The starting design was a 92-residue minibinder that laid its first two helices against a largely helical face of its target, a STAS domain protein from Roseimaritima.

Target: MWELNQQGAVWILSGDQPINSESIAELDQQIQTCFAGAPPKLVLNLQQVPLLDSAGLEWLWDVRTRCEAMGGAFEIAGPTSLCREILQATRLTHHFVVFDDVVTAAGSFAQ

Starting design: SRSLKDALIEFVERPVEEYIVVRSGISKNAVADAFRLIVKILGEITDNEKIKEILDKIDEVVKKLKKPGLSEEEIDKLIDELLELLKEIRKQ

Co-folded model of the target and the binder:
């Protein structure tokens, strides 16, 4: 199950399922609110996410692109060891802002 | 540079190997998803026109691969086409 919560002006999306073709519809539904008004400040909490496949990586890329196009930002927090390895192996780490935990990621927007 | 390109190429090879072993609609779609990822990401960041031409060809084959009702022979041919196009990207 995916849940979107707000902490100040920052949106935090959390879940415990893989990000893949089966989860993308619910993920897209959950983040719609982020795109309705102000430039989105979105943190994806990966602390409990066990896997990213190719569809999941494409979704991450698309969300980052959309946030930036609207003048906001997309940040990744706390990827599991497997998800971190996938981001490193694909060399996508350089293209995302990644923090070890949600508090640090959300705090980055206070600047 | 070639490190992101080469990393994405290596990443795509895993779904292809899985399809060879499993031969299911799920594994076929995993191959298609992997190649669509390369088209999306490398297409957005590259300024190499030859690579862009090859990515357009990959995109066309991915669309065919995602169609329902393909025989195993048709799928194998499309995957062989994708692998040849990957070799062309690797040379760039």
């Amino acid at each position: 199950m995916w849940e979107l919560n707000q902490q100040g002006a920052v949106w935090i999306l959390s879940g415990d399922q893989p990000i893949n073709s089966e989860s993308i519809a619910e993920l897209d539904q959950q983040i719609q609110t982020c795109f309705a008004g102000a430039p989105p400040k979105l943190v994806l909490n990966l602390q409990q996410v066990p896997l990213l496949d190719s569809a999941g990586l494409e979704w991450l890329w698309d969300v980052r692109t959309r946030c930036e196009a609207m003048g906001g930002a997309f940040e990744i927090a706390g990827p599991t060891s497997l998800c971190r390895e996938i981001l490193q192996a694909t060399r996508l780490t350089h293209h995302f802002v990644v923090f070890d935990d949600v508090v640090t990621a959300a705090g980055s927007f206070a600047q | 540079s070639r490190s992101l390109k080469d990393a994405l190429i290596e990443f795509v090879e895993r779904p292809v190997e899985e399809y060879i072993v499993v031969r299911s609609g799920i594994s076929k779609n995993a191959v298609a998803d992997a190649f669509r990822l390369i088209v999306k990401i490398l297409g957005e960041i590259t300024d190499n026109e030859k690579i862009k031409e090859i990515l357009d060809k990959i995109d066309e084959v991915v669309k065919k691969l995602k169609k329902p009702g393909l025989s195993e022979e048709e799928i194998d041919k499309l995957i062989d086409e994708l692998l040849e196009l990957l070799k062309e990207i690797r040379k760039q």

On the binder's first helix, Leu4, Ala7 and Phe11 together covered the target's Arg91, Thr90, Leu57 and Ser54. On the second, Leu37 lay against the target's Ser54, Leu57 and Glu58, while Ile41, Glu44 and Ile45 gathered around its Trp61. The binder's Arg36 and Lys40 formed salt bridges with the target's Glu58, and Lys40 also reached its Asp62.

All structures and changes in binding were computed, not measured. Each mutant was made from the template, the best design so far, and compared with it.

## Mutant 1: position 45

The binder received phenylalanine in place of Ile45, which had rested on the target's Trp61. The prediction was that this should make binding much weaker. No reliable pose emerged, and the template stayed. The rigid ring may have been too bulky beside the tryptophan.

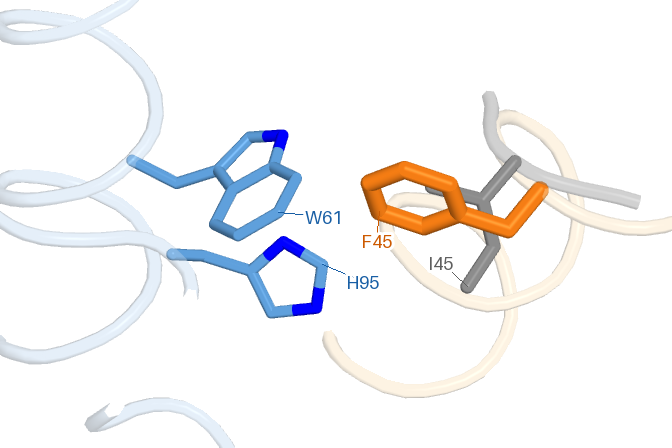
Phenylalanine in place of Ile45 near the target's Trp61 and His95, with the old side chain gray, the new one orange and target residues blue. In every panel, a dashed line is a polar contact in that particular model; the text counts only contacts that most of the models share.

## Mutant 2: position 4

This mutant had aspartate in place of Leu4, which had leaned on the target's Arg91. The computed call was improved binding, and it became the template. Asp4 kept that packing, adding a salt bridge to Arg91 and a hydrogen bond to the target's His95. A carboxylate probably suited these polar neighbors better than a hydrocarbon.

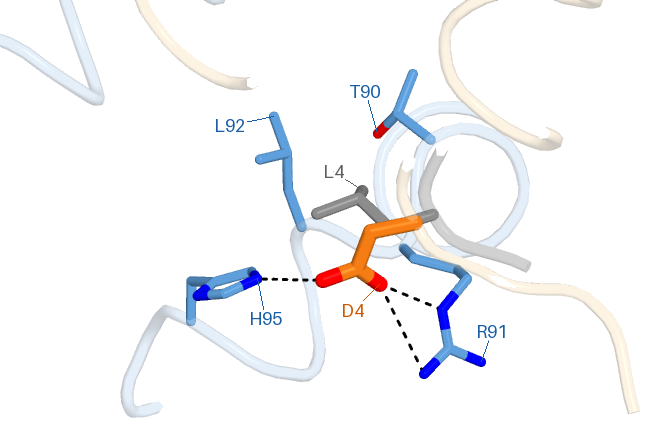
Aspartate in place of Leu4, with the target's Thr90, Arg91, Leu92 and His95.

## Mutant 3: positions 18, 41, 44 and 45

The edits were glycine in place of Glu18, valine in place of Ile41, alanine in place of Glu44 and threonine in place of Ile45. Glu18 had no steady contact, while the others all touched the target's Trp61. Together they were predicted to impair binding severely and were dropped. The complex could not be placed confidently. Smaller side chains may have left Trp61 poorly covered, though no single edit could be blamed.

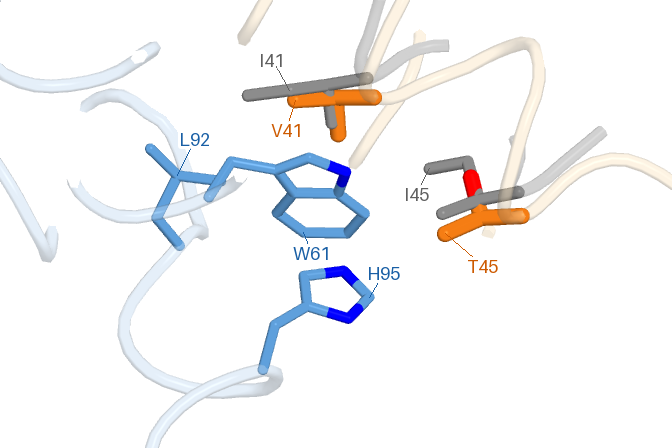
Valine in place of Ile41 and threonine in place of Ile45, with the target's Trp61, Leu92 and His95.

## Mutant 4: positions 4, 7, 41 and 44

This mutant combined tryptophan in place of Asp4, tyrosine in place of Ala7, leucine in place of Ile41 and tyrosine in place of Glu44. The first pair had touched the target's Arg91, the second its Trp61. The variant was expected to bind far worse and was set aside. Its pose was uncertain, perhaps because the added rings crowded the interface.

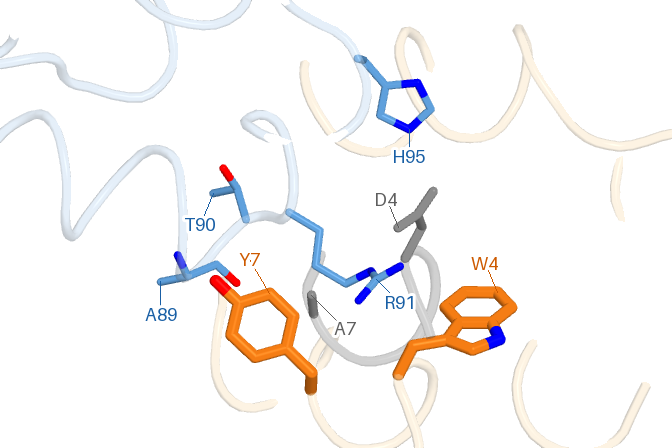
Tryptophan in place of Asp4 and tyrosine in place of Ala7, laid onto the template's pose near the target's Thr90, Arg91 and His95.

## Mutant 5: position 4

Here the only edit was tyrosine in place of Asp4, the partner of the target's Arg91 and His95. In the model it appeared to impair binding greatly, so Asp4 stayed. No dependable pose was found. Since uncharged leucine had been accommodated here, the ring's bulk probably mattered alongside the lost charge.

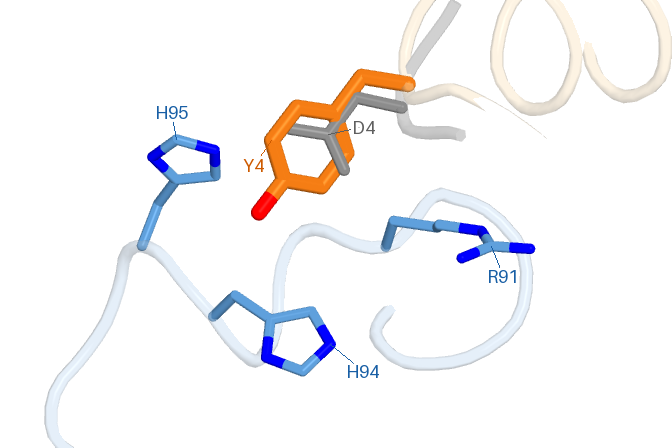
Tyrosine in place of Asp4, with the target's Arg91, His94 and His95.

## Mutant 6: position 41

Valine in place of Ile41, which had packed against the target's Trp61 and Leu92, was examined alone. Predicted binding was diminished, and the template stood. Val41 touched the same residues. Elsewhere, the binder's Lys40 settled against the target's Glu58 and Asp62, while its Leu37 left the target's Ser54. The shorter side chain may have fitted less snugly in this setting.

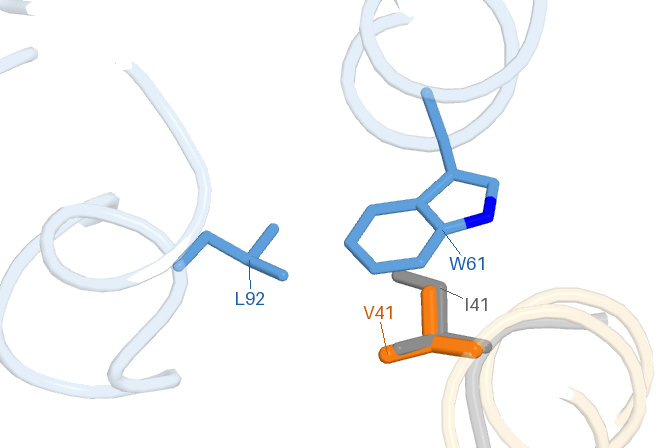
Valine in place of Ile41, with the target's Trp61 and Leu92.

## Mutant 7: position 2

The binder took glutamate in place of Arg2, a loop residue hydrogen-bonded to the backbone of the target's Ala89 and, through its own backbone, to the target's Arg91. By prediction, this should make binding much weaker, and it was not kept. Glu2 held no steady contact, though the binder's Ser3 now touched Arg91. A negative charge may have been unwelcome near the backbone carbonyls there.

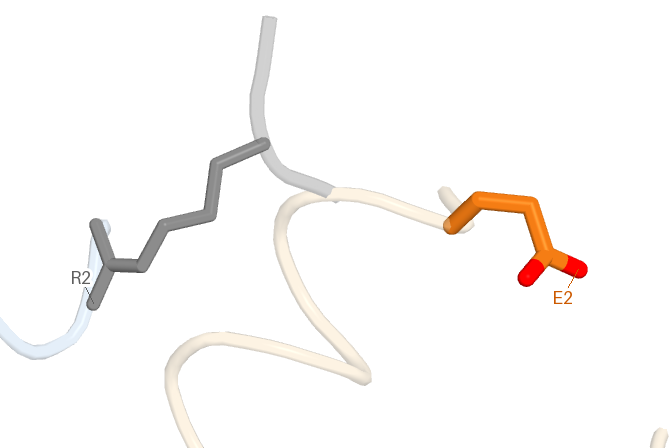
Glutamate in place of Arg2, with the old binder laid onto the new pose and no target residue close enough to draw.

## Mutant 8: position 7

This mutant carried valine in place of Ala7, which had sat against the target's Thr90 and Arg91. The computed call was greatly weakened binding, so alanine remained. The binder had no convincing placement. The helix probably passed too close to the target for a branched side chain.

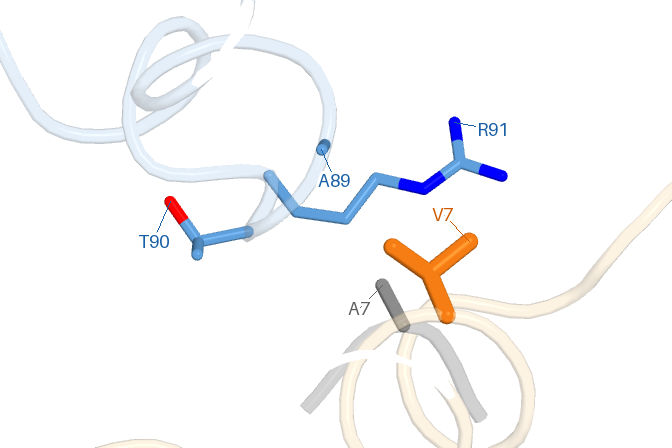
Valine in place of Ala7, with the target's Ala89, Thr90 and Arg91.

## Mutant 9: position 40

Next came arginine in place of Lys40, which had bridged the target's Glu58 and Asp62 and lain against its Trp61. The model suggested that this probably impaired binding, and lysine was retained. Arg40 kept both salt bridges but packed on Glu58 instead of Trp61. With charge conserved, side-chain shape seemed the likely difference.

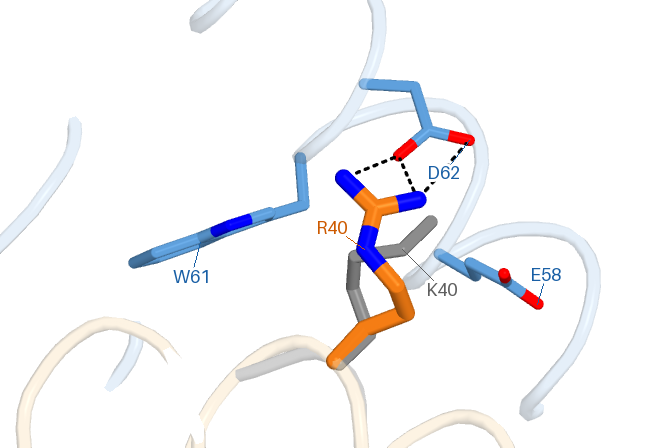
Arginine in place of Lys40, with the target's Glu58, Trp61 and Asp62.

## Mutant 10: position 8

The edit was arginine in place of Leu8, which had only grazed the target's Thr90. This variant was predicted to bind far worse and was discarded. No trustworthy pose resulted, and so faint a contact did not explain the loss. Leu8 may have supported the binder's own fold.

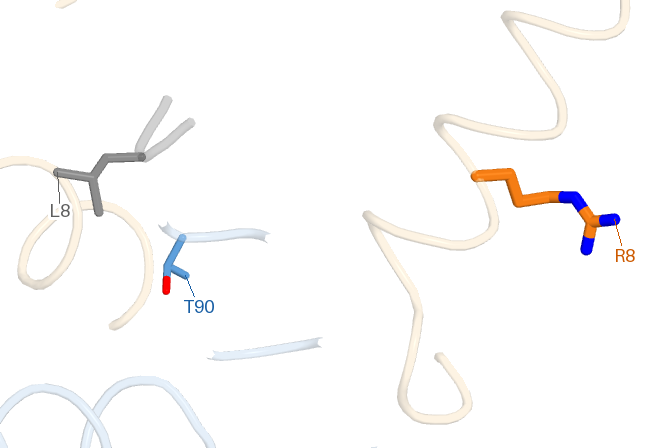
Arginine in place of Leu8, laid onto the template's pose near the target's Thr90.

## Mutant 11: positions 1, 4, 40 and 41

This mutant had arginine in place of Ser1, tyrosine in place of Asp4, leucine in place of Lys40 and methionine in place of Ile41. Ser1 had brushed the target's Arg91, Asp4 and Lys40 had made salt bridges, and Ile41 had met the target's Trp61 and Leu92. As modeled, the set appeared to impair binding badly and went no further. The pose was unresolved. Tyr4 alone had fared similarly, so little could be learned about the rest.

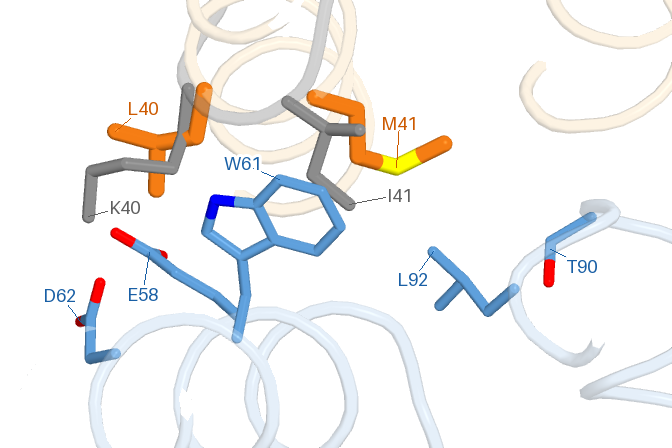
Methionine in place of Ile41 and leucine in place of Lys40, laid onto the template's pose near the target's Glu58, Trp61, Asp62 and Leu92.

## Mutant 12: position 44

Isoleucine in place of Glu44, which had both packed against and hydrogen-bonded to the target's Trp61, was examined next. Computed binding was sharply diminished, and glutamate stayed. No credible pose was obtained. Isoleucine cannot accept a hydrogen bond from the indole nitrogen, which may explain the loss.

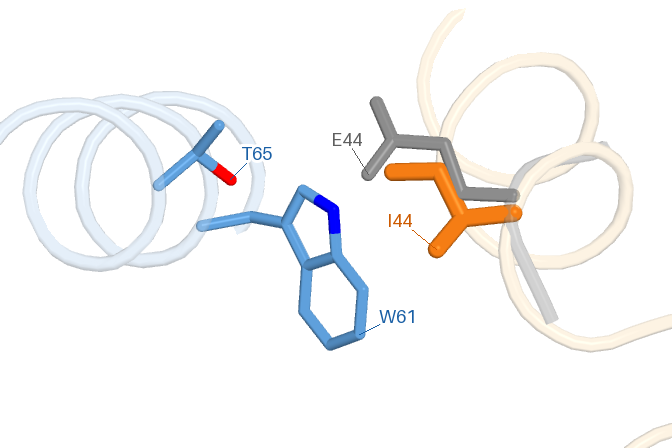
Isoleucine in place of Glu44, laid onto the template's pose near the target's Trp61 and Thr65.

## Mutant 13: position 37

The binder received lysine in place of Leu37, which had nestled among the target's Ser54, Leu57 and Glu58. The expectation from modeling was much weaker binding, so the template held. The binder found no settled position. Burying a charge against Leu57 was probably costly, even with Glu58 nearby.

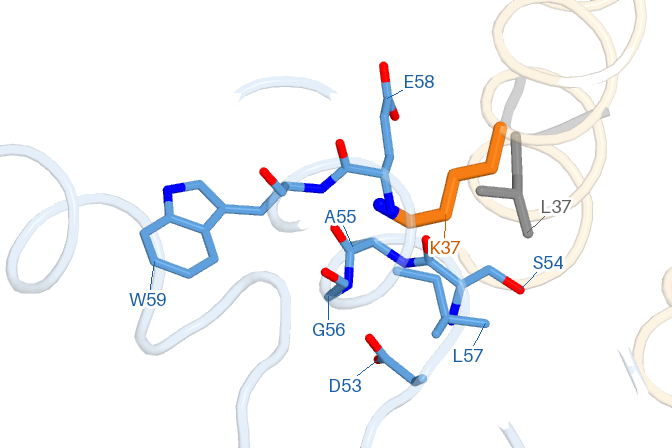
Lysine in place of Leu37, laid onto the template's pose near the target's Ser54, Leu57 and Glu58.

## Mutant 14: position 30

This mutant had lysine in place of Ala30, a second-helix residue with no steady target contact. The computed call was improved binding, making it the new template. Lys30 had no lasting contact either, although the binder's Phe11 gained packing on the target's Ile86. The contacts gave no direct explanation.

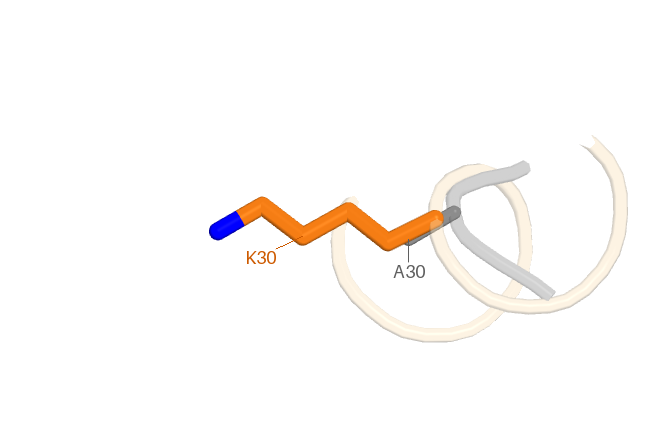
Lysine in place of Ala30, with no target residue close enough to draw.

## Mutant 15: positions 15, 33, 41 and 46

The edits were asparagine in place of Pro15, histidine in place of Asp33, valine in place of Ile41 and aspartate in place of Thr46. Pro15 and Thr46 had no steady contacts, Asp33 had skimmed the target's Ser54 and Ala55, and Ile41 had touched its Trp61 and Leu92. The set was predicted to improve binding and was carried forward whole.

His33 packed against Ser54 and Ala55 and hydrogen-bonded to the target's Glu58. Asn15 grazed Ser54, Val41 kept its partners, and Asp46 made no steady contact. The binder's Lys30 backbone and Phe11 also engaged Ser54, with Phe11 leaving the target's Ile86, while its Leu37 traded Ser54 and Glu58 for Leu92. Exchanging an acid near Glu58 for a hydrogen-bond donor plausibly helped, but no edit could be credited separately, and Val41 alone had been unfavorable.

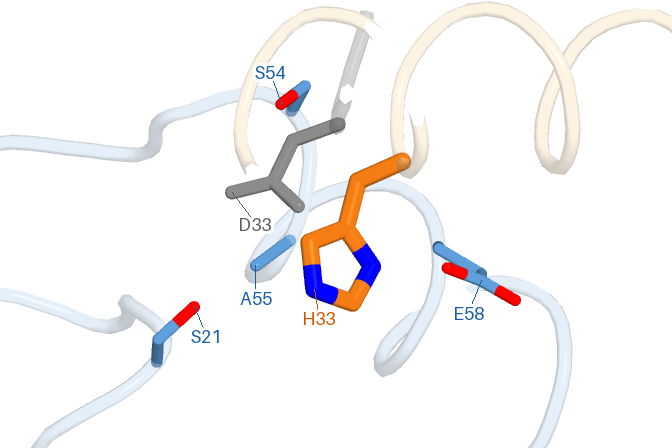
Histidine in place of Asp33, with the target's Ser21, Ser54, Ala55 and Glu58.

## Mutant 16: positions 8, 15, 33 and 36

This mutant combined methionine in place of Leu8, lysine in place of Asn15, proline in place of His33 and glutamate in place of Arg36. The first pair had scarcely touched the target, while the second had engaged its Glu58. The variant was predicted to bind far worse and was dropped. Its pose was doubtful. Proline could have disturbed the helix and glutamate repelled Glu58, but neither was tested alone.

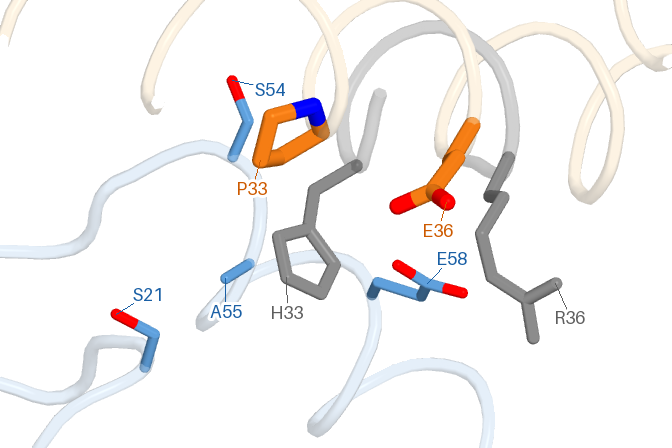
Proline in place of His33 and glutamate in place of Arg36, with the target's Ser54, Ala55 and Glu58.

## Mutant 17: position 37

The edit was alanine in place of Leu37, by now packed against the target's Leu57 and Leu92. In the model it appeared to impair binding, and leucine was kept. Ala37 touched only the target's Glu58. Taken with the lysine result, this suggested a need for both reach and nonpolar character.

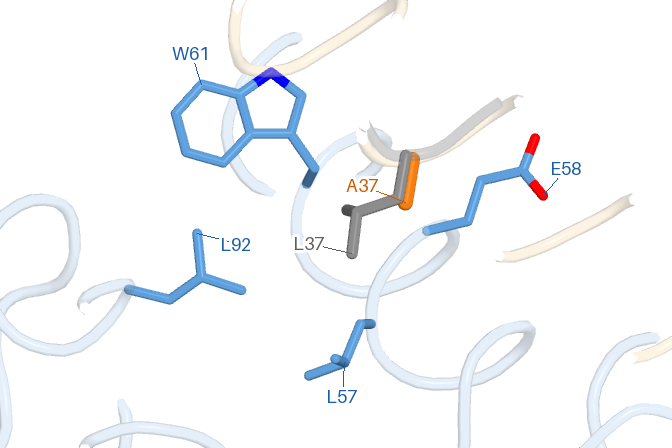
Alanine in place of Leu37, with the target's Leu57, Glu58, Trp61 and Leu92.

## Mutant 18: position 2

Isoleucine was examined in place of Arg2, which had hydrogen-bonded to the target's Ala89 and Arg91. Predicted binding was essentially unaffected, and the template stayed. Ile2 lost the Ala89 bond but kept the backbone bond to Arg91 and packed against it. Arginine thus seemed replaceable, pointing to negative charge as glutamate's likely problem.

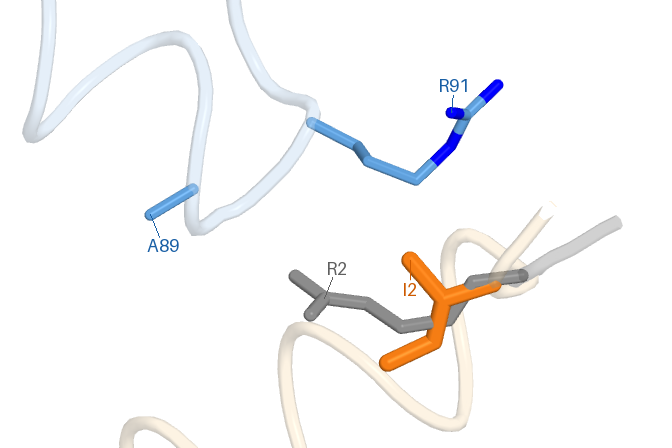
Isoleucine in place of Arg2, with the target's Ala89 and Arg91.

## The final design

The best design was mutant 15, which carried Asp4, Asn15, Lys30, His33, Val41 and Asp46. It had a confidently modeled interface and was predicted to bind far better than the start.

Final design: SRSDKDALIEFVERNVEEYIVVRSGISKNKVAHAFRLIVKVLGEIDDNEKIKEILDKIDEVVKKLKKPGLSEEEIDKLIDELLELLKEIRKQ

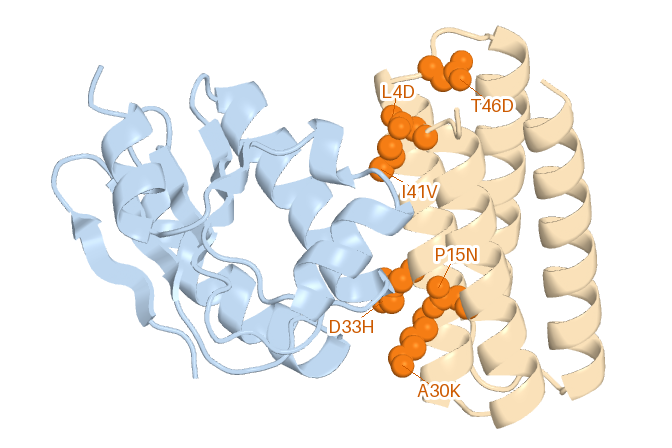
The whole final complex, with the target pale blue, the binder pale orange and side chains that differ from the start as orange spheres.

## What this target wants

The predictions favored a closely fitted nonpolar center. The binder's small Ala7 sat against the target's Thr90 and Arg91, Phe11 and Leu37 covered its Leu57, and aliphatic residues at binder positions 41 and 45 met its Trp61. Isoleucine did better at 41 in the direct comparison, with valine succeeding only alongside other edits.

Around that center they favored matched polar groups. The binder's Asp4 hydrogen-bonded to the target's His95, although its Arg91 salt bridge was absent from the final model. Its Glu44 hydrogen-bonded to the target's Trp61 and paired with Arg64, despite lying near the like-charged Glu68. The binder's His33, Arg36 and Lys40 served the acidic patch of the target's Glu58 and Asp62, with lysine preferred to arginine at 40. Lysine was also favored at 30, for unclear reasons.

In the binder, the predictions argued against aromatic rings at 4 and 45, added bulk at 7, an acid at 2, arginine at 8, a charged or very short residue at 37, and a nonpolar replacement for Glu44.